# Mutating a minibinder against spermidine synthase

The target is spermidine synthase from Enterobacteriaceae.

Target sequence: MSNGWDVVMSNTPMEIRTCQDFIERATGRVLINGLGLGMVLHAILQKDDVTHVTVIEKEQDVINLVAASFATDLRVEIINADAMEYCPPAGVTYNACWHDIWTDFATANLAQMDKLESKYRDICDWQGSWGREECEQKLIEFQNLEAD

Starting binder sequence: RKYIFRFFVANDEYDRVEYEALYDLISESTFNYLYEQMAKASGKSIEEIEEEIEEAIENGDGDYLDIEI

A model of the two together, with the target as the first chain:
């Protein structure tokens, strides 16, 4: 496990399953915060009812490695920006938004999830954050240990 | 700063059953995409990657393959 020196991008079954709701809900115009390996992007692009996808990725090195695989899909726009800072254009709304800027299930991630979800709450039909359930479970477990 | 691609390699029946259930979620096309990314990141052919995964499974050497990029 990387303890903050390395950035680990992975496709473990647990990490794929945390994306299940988004993959099932994605339709129409989609925004994804975080490119990663490009797995979730590739998965939703297999759906004919996904018509546009905007991806916000902070790290140019990740874009350089991954974006070429999507260069010929006209539905895809990849923007080099910090998801926490990015402001969608006025008047744009989304059918689904997915927030995935994290590489672990740290409970501190929940605050960033809340900030992103607050940003998009009024301009998307559905949204979710990678690993929220797992982070919430860890928080509950931590609180139970402290109560003992 | 290093970026590590960690690719899951199922090496027991429980992991294999859970991994196969994901085919319906992300499709075979997306699994093929992941193999292409492994090959691209490592500089190996897809055939070499497949052989490494098969050897790791046969030898019980681990649940995943890490590739530094």
């Amino acid at each position: 496990m990387s303890n903050g020196w390395d950035v680990v991008m992975s496709n473990t079954p647990m990490e794929i399953r945390t994306c299940q709701d988004f993959i099932e809900r994605a339709t129409g115009r989609v925004l994804i915060n975080g490119l990663g390996l490009g797995m979730v992007l590739h998965a939703i692009l297999q759906k004919d009812d996904v018509t546009h996808v905007t991806v916000i990725e902070k790290e140019q090195d990740v874009i350089n490695l991954v974006a070429a695989s999507f260069a010929t899909d006209l539905r895809v726009e990849i923007i080099n920006a910090d998801a926490m800072e990015y402001c969608p254009p006025a008047g744009v709304t989304y059918n689904a938004c997915w927030h995935d800027i994290w590489t672990d299930f740290a409970t501190a991630n929940l605050a960033q999830m809340d900030k992103l979800e607050s940003k998009y709450r009024d301009i998307c039909d559905w949204q979710g954050s990678w690993g929220r359930e797992e982070c919430e479970q860890k928080l509950i477990e931590f609180q139970n240990l402290e109560a003992d | 700063r290093k970026y590590i691609f960690r690719f899951f390699v199922a090496n027991d029946e429980y992991d294999r059953v859970e991994y196969e259930a994901l085919y319906d979620l992300i499709s075979e096309s997306t699994f093929n995409y992941l193999y292409e990314q492994m090959a691209k990141a490592s500089g190996k052919s897809i055939e070499e990657i497949e052989e490494e995964i098969e050897e790791a499974i046969e030898n019980g050497d681990g649940d995943y393959l890490d590739i530094e990029i």

All structures and effects on binding described here are computed by a structure prediction model, and none is measured in the laboratory.

Design 1. L22M leaves predicted affinity essentially unchanged. In the binder's first helix, L22 rests against target P13 and I16. Methionine keeps these contacts and also reaches target R17, so a flexible hydrophobic side chain seems to serve about as well as leucine. The starting sequence remains the template, the best design so far, on which the next mutations are made.

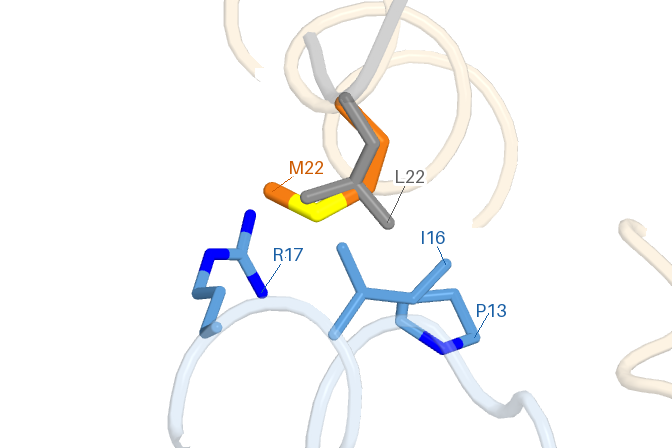
L22M beside target P13, I16 and R17, with the old side chain in gray, the new one in orange and target residues in blue. Dashes in these pictures mark polar contacts in a single prediction; the description keeps to bonds found in a majority of the models.

Design 2. With E18W+Y33M+K40V, predicted affinity falls sharply. In the template, E18 of the first helix forms a salt bridge with target R17. In the second helix, Y33 and K40 hydrogen-bond to the backbone of target L37 and L65, respectively, and Y33 also lies against target G38, H42 and F70. The replacements cannot reproduce these polar interactions, which may explain the result, but the model cannot place the mutant reliably and no single mutation can be blamed.

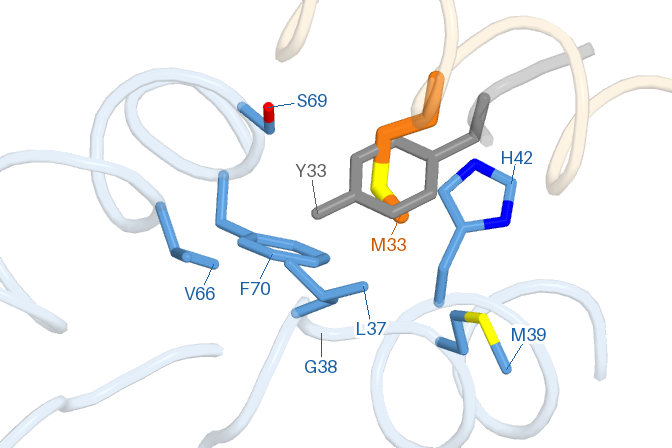
Y33M with target L37, G38, H42 and F70 among the surrounding residues.

Design 3. R1Y+R6N+L22K has a strongly negative predicted effect. Binder R1, at the N-terminus, has no lasting contact to lose. R6, in the first strand, touches target V8 and S10 and pairs its backbone with target M9 and N11. Asparagine shortens that side chain, while lysine at position 22 brings a charge to the hydrophobic patch at target P13 and I16. Either could hurt, though no dependable binding mode emerges to tell them apart.

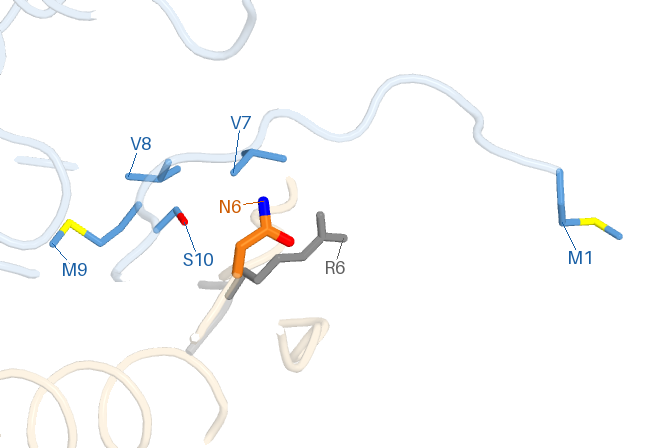
R6N near target V7, V8, M9 and S10.

Design 4. Predicted affinity falls steeply for K2F+R6E+S29Y. Binder K2, in the N-terminal loop, makes a backbone hydrogen bond with target V7, and S29, in the second helix, only grazes target H42 and Q46. The mutations put bulky rings at both sites and reverse the charge at strand position 6. The modelled arrangement is too uncertain to show which change matters.

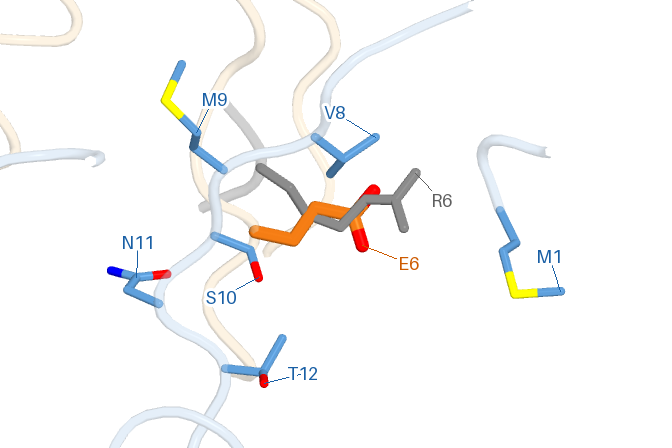
R6E near target V8, M9, S10 and N11, with the variant superimposed on the earlier design's pose.

Design 5. For I4A, the predicted effect is strongly positive. In the binder's first strand, I4 touches target D6 and makes backbone hydrogen bonds with target V7 and M9. A4 instead touches target W5 and bonds with target D6 and V8, a shift of one residue in the pairing. Binder F5 gains target V8 and binder R6 gains target V7 and T12, while a few contacts disappear, including the hydrogen bond from binder Q37 to target S69. The small side chain probably lets the target's N-terminal loop settle more favorably along the strand. This design becomes the template.

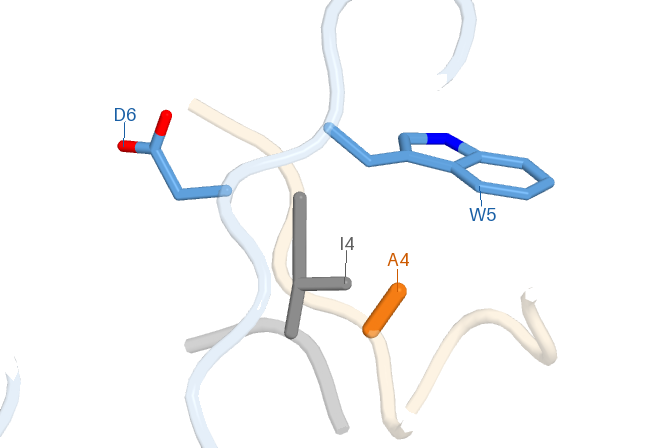
I4A beside target W5 and D6, with the old binder superimposed on the new pose.

Design 6. L25P makes predicted affinity fall a long way. L25, at the end of the binder's first helix, lies against target I16 and Q20, whereas the proline mutant finds no trustworthy placement. Proline has less hydrophobic reach and lacks the backbone NH used in helical hydrogen bonds, so it plausibly disturbs both the contact and the helix.

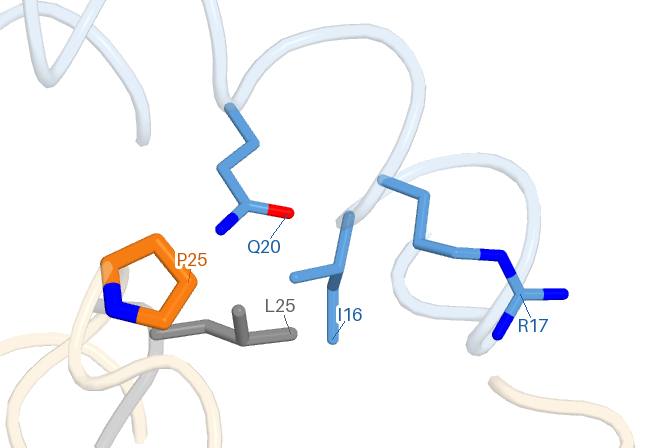
L25P facing target I16, R17 and Q20.

Design 7. The predicted effect of K2F+F8P+L22I is strongly negative. Binder K2 touches target W5 and bonds to the backbone of target D6, but F2 only brushes them. In the first strand, F8 hydrogen-bonds through its backbone to target N11 and covers target N11, T12 and P13, all of which P8 gives up. Binder I22 trades target P13 for R17, and binder A4 loses its hold on target W5 and D6. Proline is poorly suited to strand pairing and is a likely cause, though it is not tested alone.

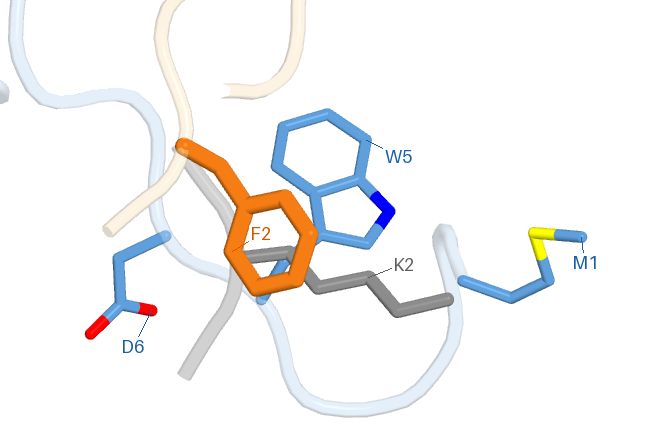
K2F near target M1, W5 and D6, with the old binder superimposed on the new pose.

Design 8. R6K+L34Y+E68R brings a large fall in predicted affinity. Although lysine preserves the charge, binder K6 loses arginine's contacts with target S10 and T12 and its backbone bond with target N11. In the second helix, L34 sits against target N11, L37 and M39, and the larger, more polar tyrosine exchanges target L37 for M9. Position 68, in the second strand, touches target W5 either way. This points toward positions 6 and 34, without separating them.

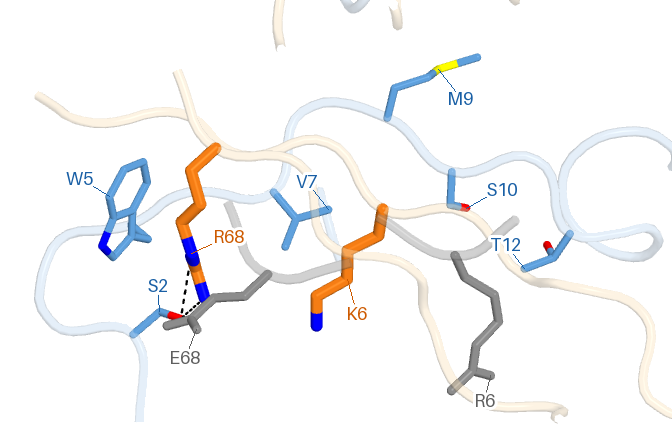
R6K and E68R with target W5, V7, M9, S10 and T12.

Design 9. Predicted affinity falls far below the template's with L25F+M38Y+E68A. Binder F25 adds target R17, I23 and E24 to leucine's contacts, and binder A68 still touches target W5. In the second helix, however, M38 nestles among target M9, S10, N11 and L37, and tyrosine keeps none of these contacts. A rigid ring may not fit where flexible methionine does, and the wider contact at position 25 does not rescue the combination.

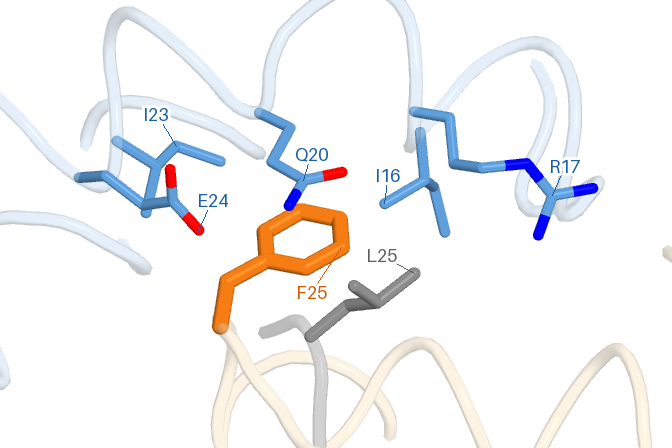
L25F alongside target I16, R17, Q20, I23 and E24.

Design 10. I69W has a negative predicted effect. The binder's C-terminal isoleucine hardly meets target V8, while tryptophan makes firm contact with it, and binder L34 gains target M9. These additions do not explain the loss, and they show that more contact need not mean a better design.

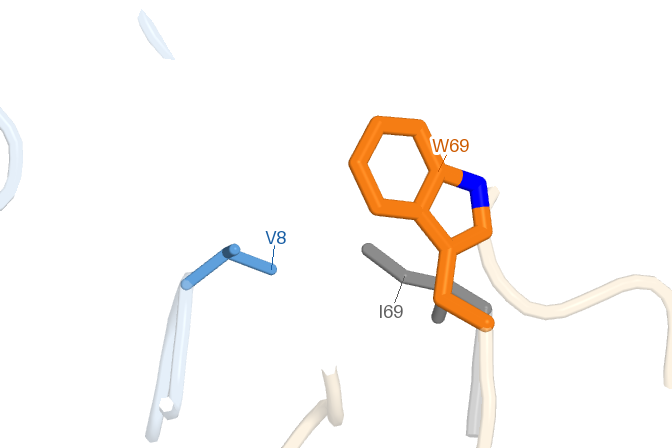
I69W next to target V8.

Design 11. With I26A, predicted affinity falls heavily. I26, in the loop between the binder's helices, leans on target I16, and alanine makes no persistent contact. Binder T30 also loses its packing against target H42, and binder Y3 and F5 lose target D6 and V8. New hydrogen bonds from binder Y19 to target N11 and binder Q37 to target S69 do not compensate. This hydrophobic surface appears to need a side chain long enough to cover it.

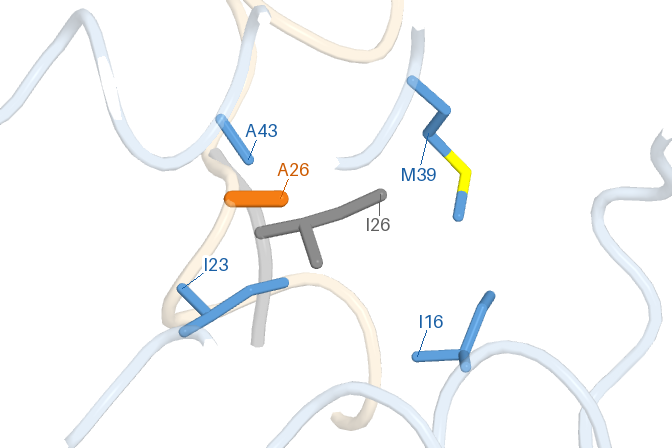
I26A facing target I16, I23, M39 and A43.

Design 12. Predicted affinity rises with K2H+F8Y+L25I. Binder H2 keeps lysine's contact with target W5 and backbone bond with target D6. Binder Y8 likewise keeps phenylalanine's backbone bond to target N11 and its contacts with target N11, T12 and P13. Binder I25 retains target I16 and Q20 and adds R17. Elsewhere, binder L34 gains target M9 as binder M38 loses it, and binder E18 and T30 lose target P13 and M39, respectively. These modest shifts do not reveal which mutation helps, and all three pass into the new template.

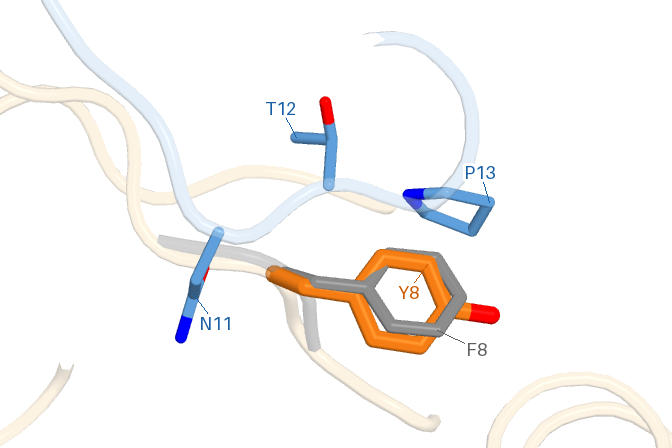
F8Y against target N11, T12 and P13.

Design 13. R6L+F7N+E68S has a large negative predicted effect. Binder L6 loses all of arginine's contacts, including the backbone pairing with target M9 and N11, and binder S68 lets go of target W5. Position 7, in the first strand, is marginal to the interface before and after. The binder shifts on the target, and its H2 loses target W5 and D6, suggesting that the pairing along the target's loop has loosened.

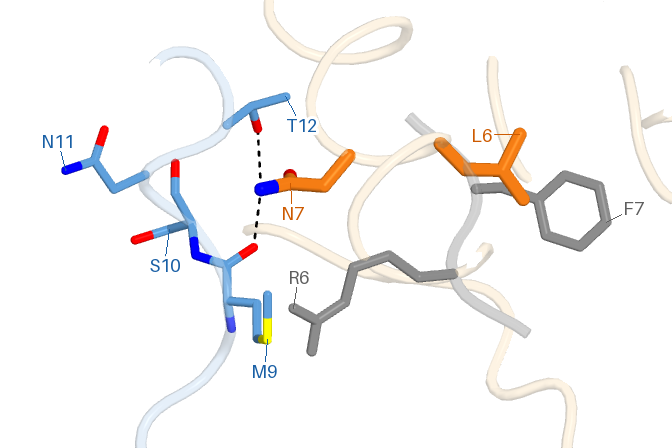
R6L and F7N near target M9, S10, N11 and T12, with the old binder superimposed on the new pose.

Design 14. F7Y+Y8S+L34F causes predicted affinity to fall sharply. Binder Y7 picks up target T12, but S8 touches only target M14, abandoning the ring's site on target N11, T12 and P13. Binder F34 keeps leucine's contacts except target M9. The binder moves, and its R6 forms salt bridges with target E15 and D100 while its A4 loses target W5 and D6. Losing the ring at position 8 may trigger the move, but the other mutations could contribute.

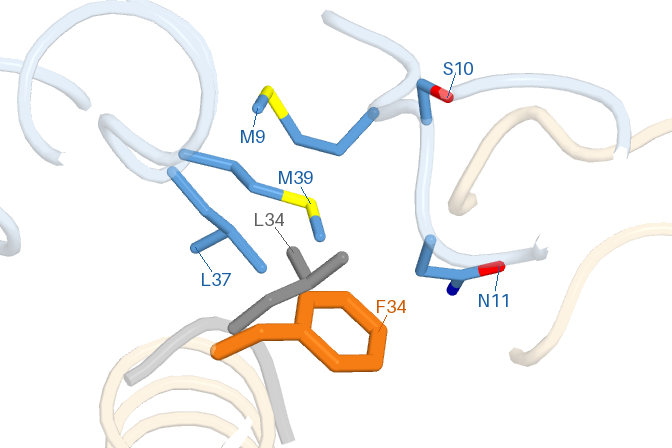
L34F among target M9, S10, N11, L37 and M39.

Design 15. The predicted effect of R6W is strongly negative. Binder W6 keeps target V7 and the backbone bond with target N11, but loses target S10 and T12 and the backbone bond with target M9. Its neighbor F5 also loses target V8. Arginine's long, flexible chain and polar tip seem to suit this partly polar loop better than a bulky ring. This single mutation also suggests that replacing R6 contributes to the losses in designs 3, 4, 8 and 13.

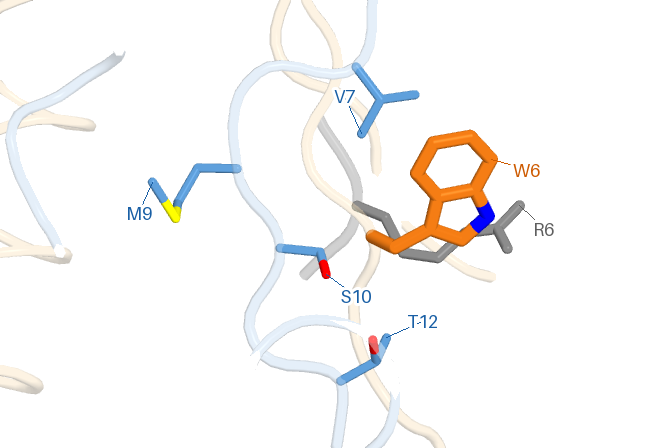
R6W beside target V7, M9, S10 and T12.

Design 16. For Y8F+M38L+D66L, predicted affinity falls markedly. Restoring phenylalanine at binder position 8 preserves the contacts there. Binder L38, however, loses methionine's contacts with target S10, N11 and L37, and in the second strand L66 gives up aspartate's contact with target W5 and only skims target V7. As in design 9, replacing M38 empties its site, which suggests that its unbranched chain matters, although neither design isolates it.

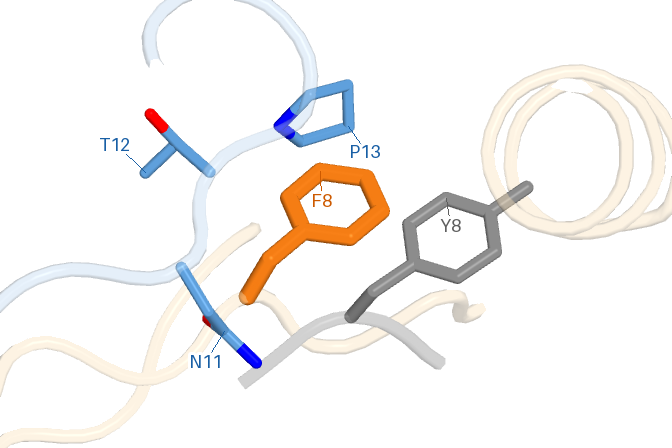
Y8F at target N11, T12 and P13.

The best design overall is design 12, which carries K2H+I4A+F8Y+L25I. Its predicted affinity is far above that of the starting binder, and its interface is modelled with confidence.

Final binder sequence: RHYAFRFYVANDEYDRVEYEALYDIISESTFNYLYEQMAKASGKSIEEIEEEIEEAIENGDGDYLDIEI

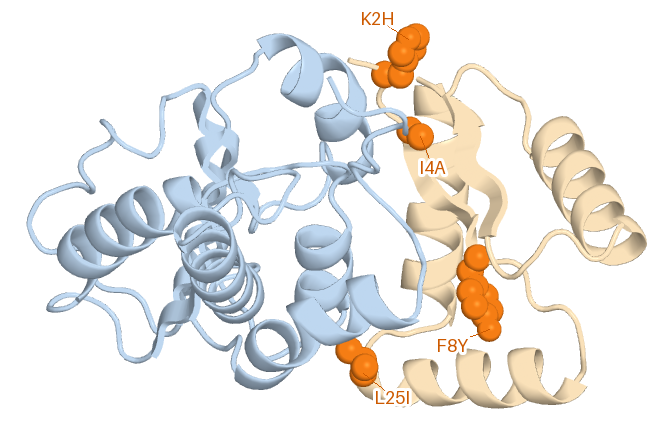
The final complex, with the target in pale blue, the binder in pale orange and the side chains that differ from the start as orange spheres.

The predictions favor a binder whose N-terminal residues and first strand pair, backbone to backbone, with the target loop from W5 to N11. The clearest preferences there are for small alanine at binder position 4 and arginine at position 6. An aromatic ring at binder position 8, covering target N11 to P13, is also favored, on evidence from combined mutations.

On the target helix around P13 and I16, the predictions favor aliphatic side chains: leucine or methionine at binder position 22, isoleucine or leucine at 25, and isoleucine at 26. The best design also keeps binder L34 and M38 against target N11 and L37, Y33 and K40 bonded to the target backbone, and D66 and E68 beside target W5, though none of these is tested alone. The changes to avoid are proline in the contacting strand or helix, replacing R6, shrinking I26, and adding bulk merely to gain contact, as at position 69.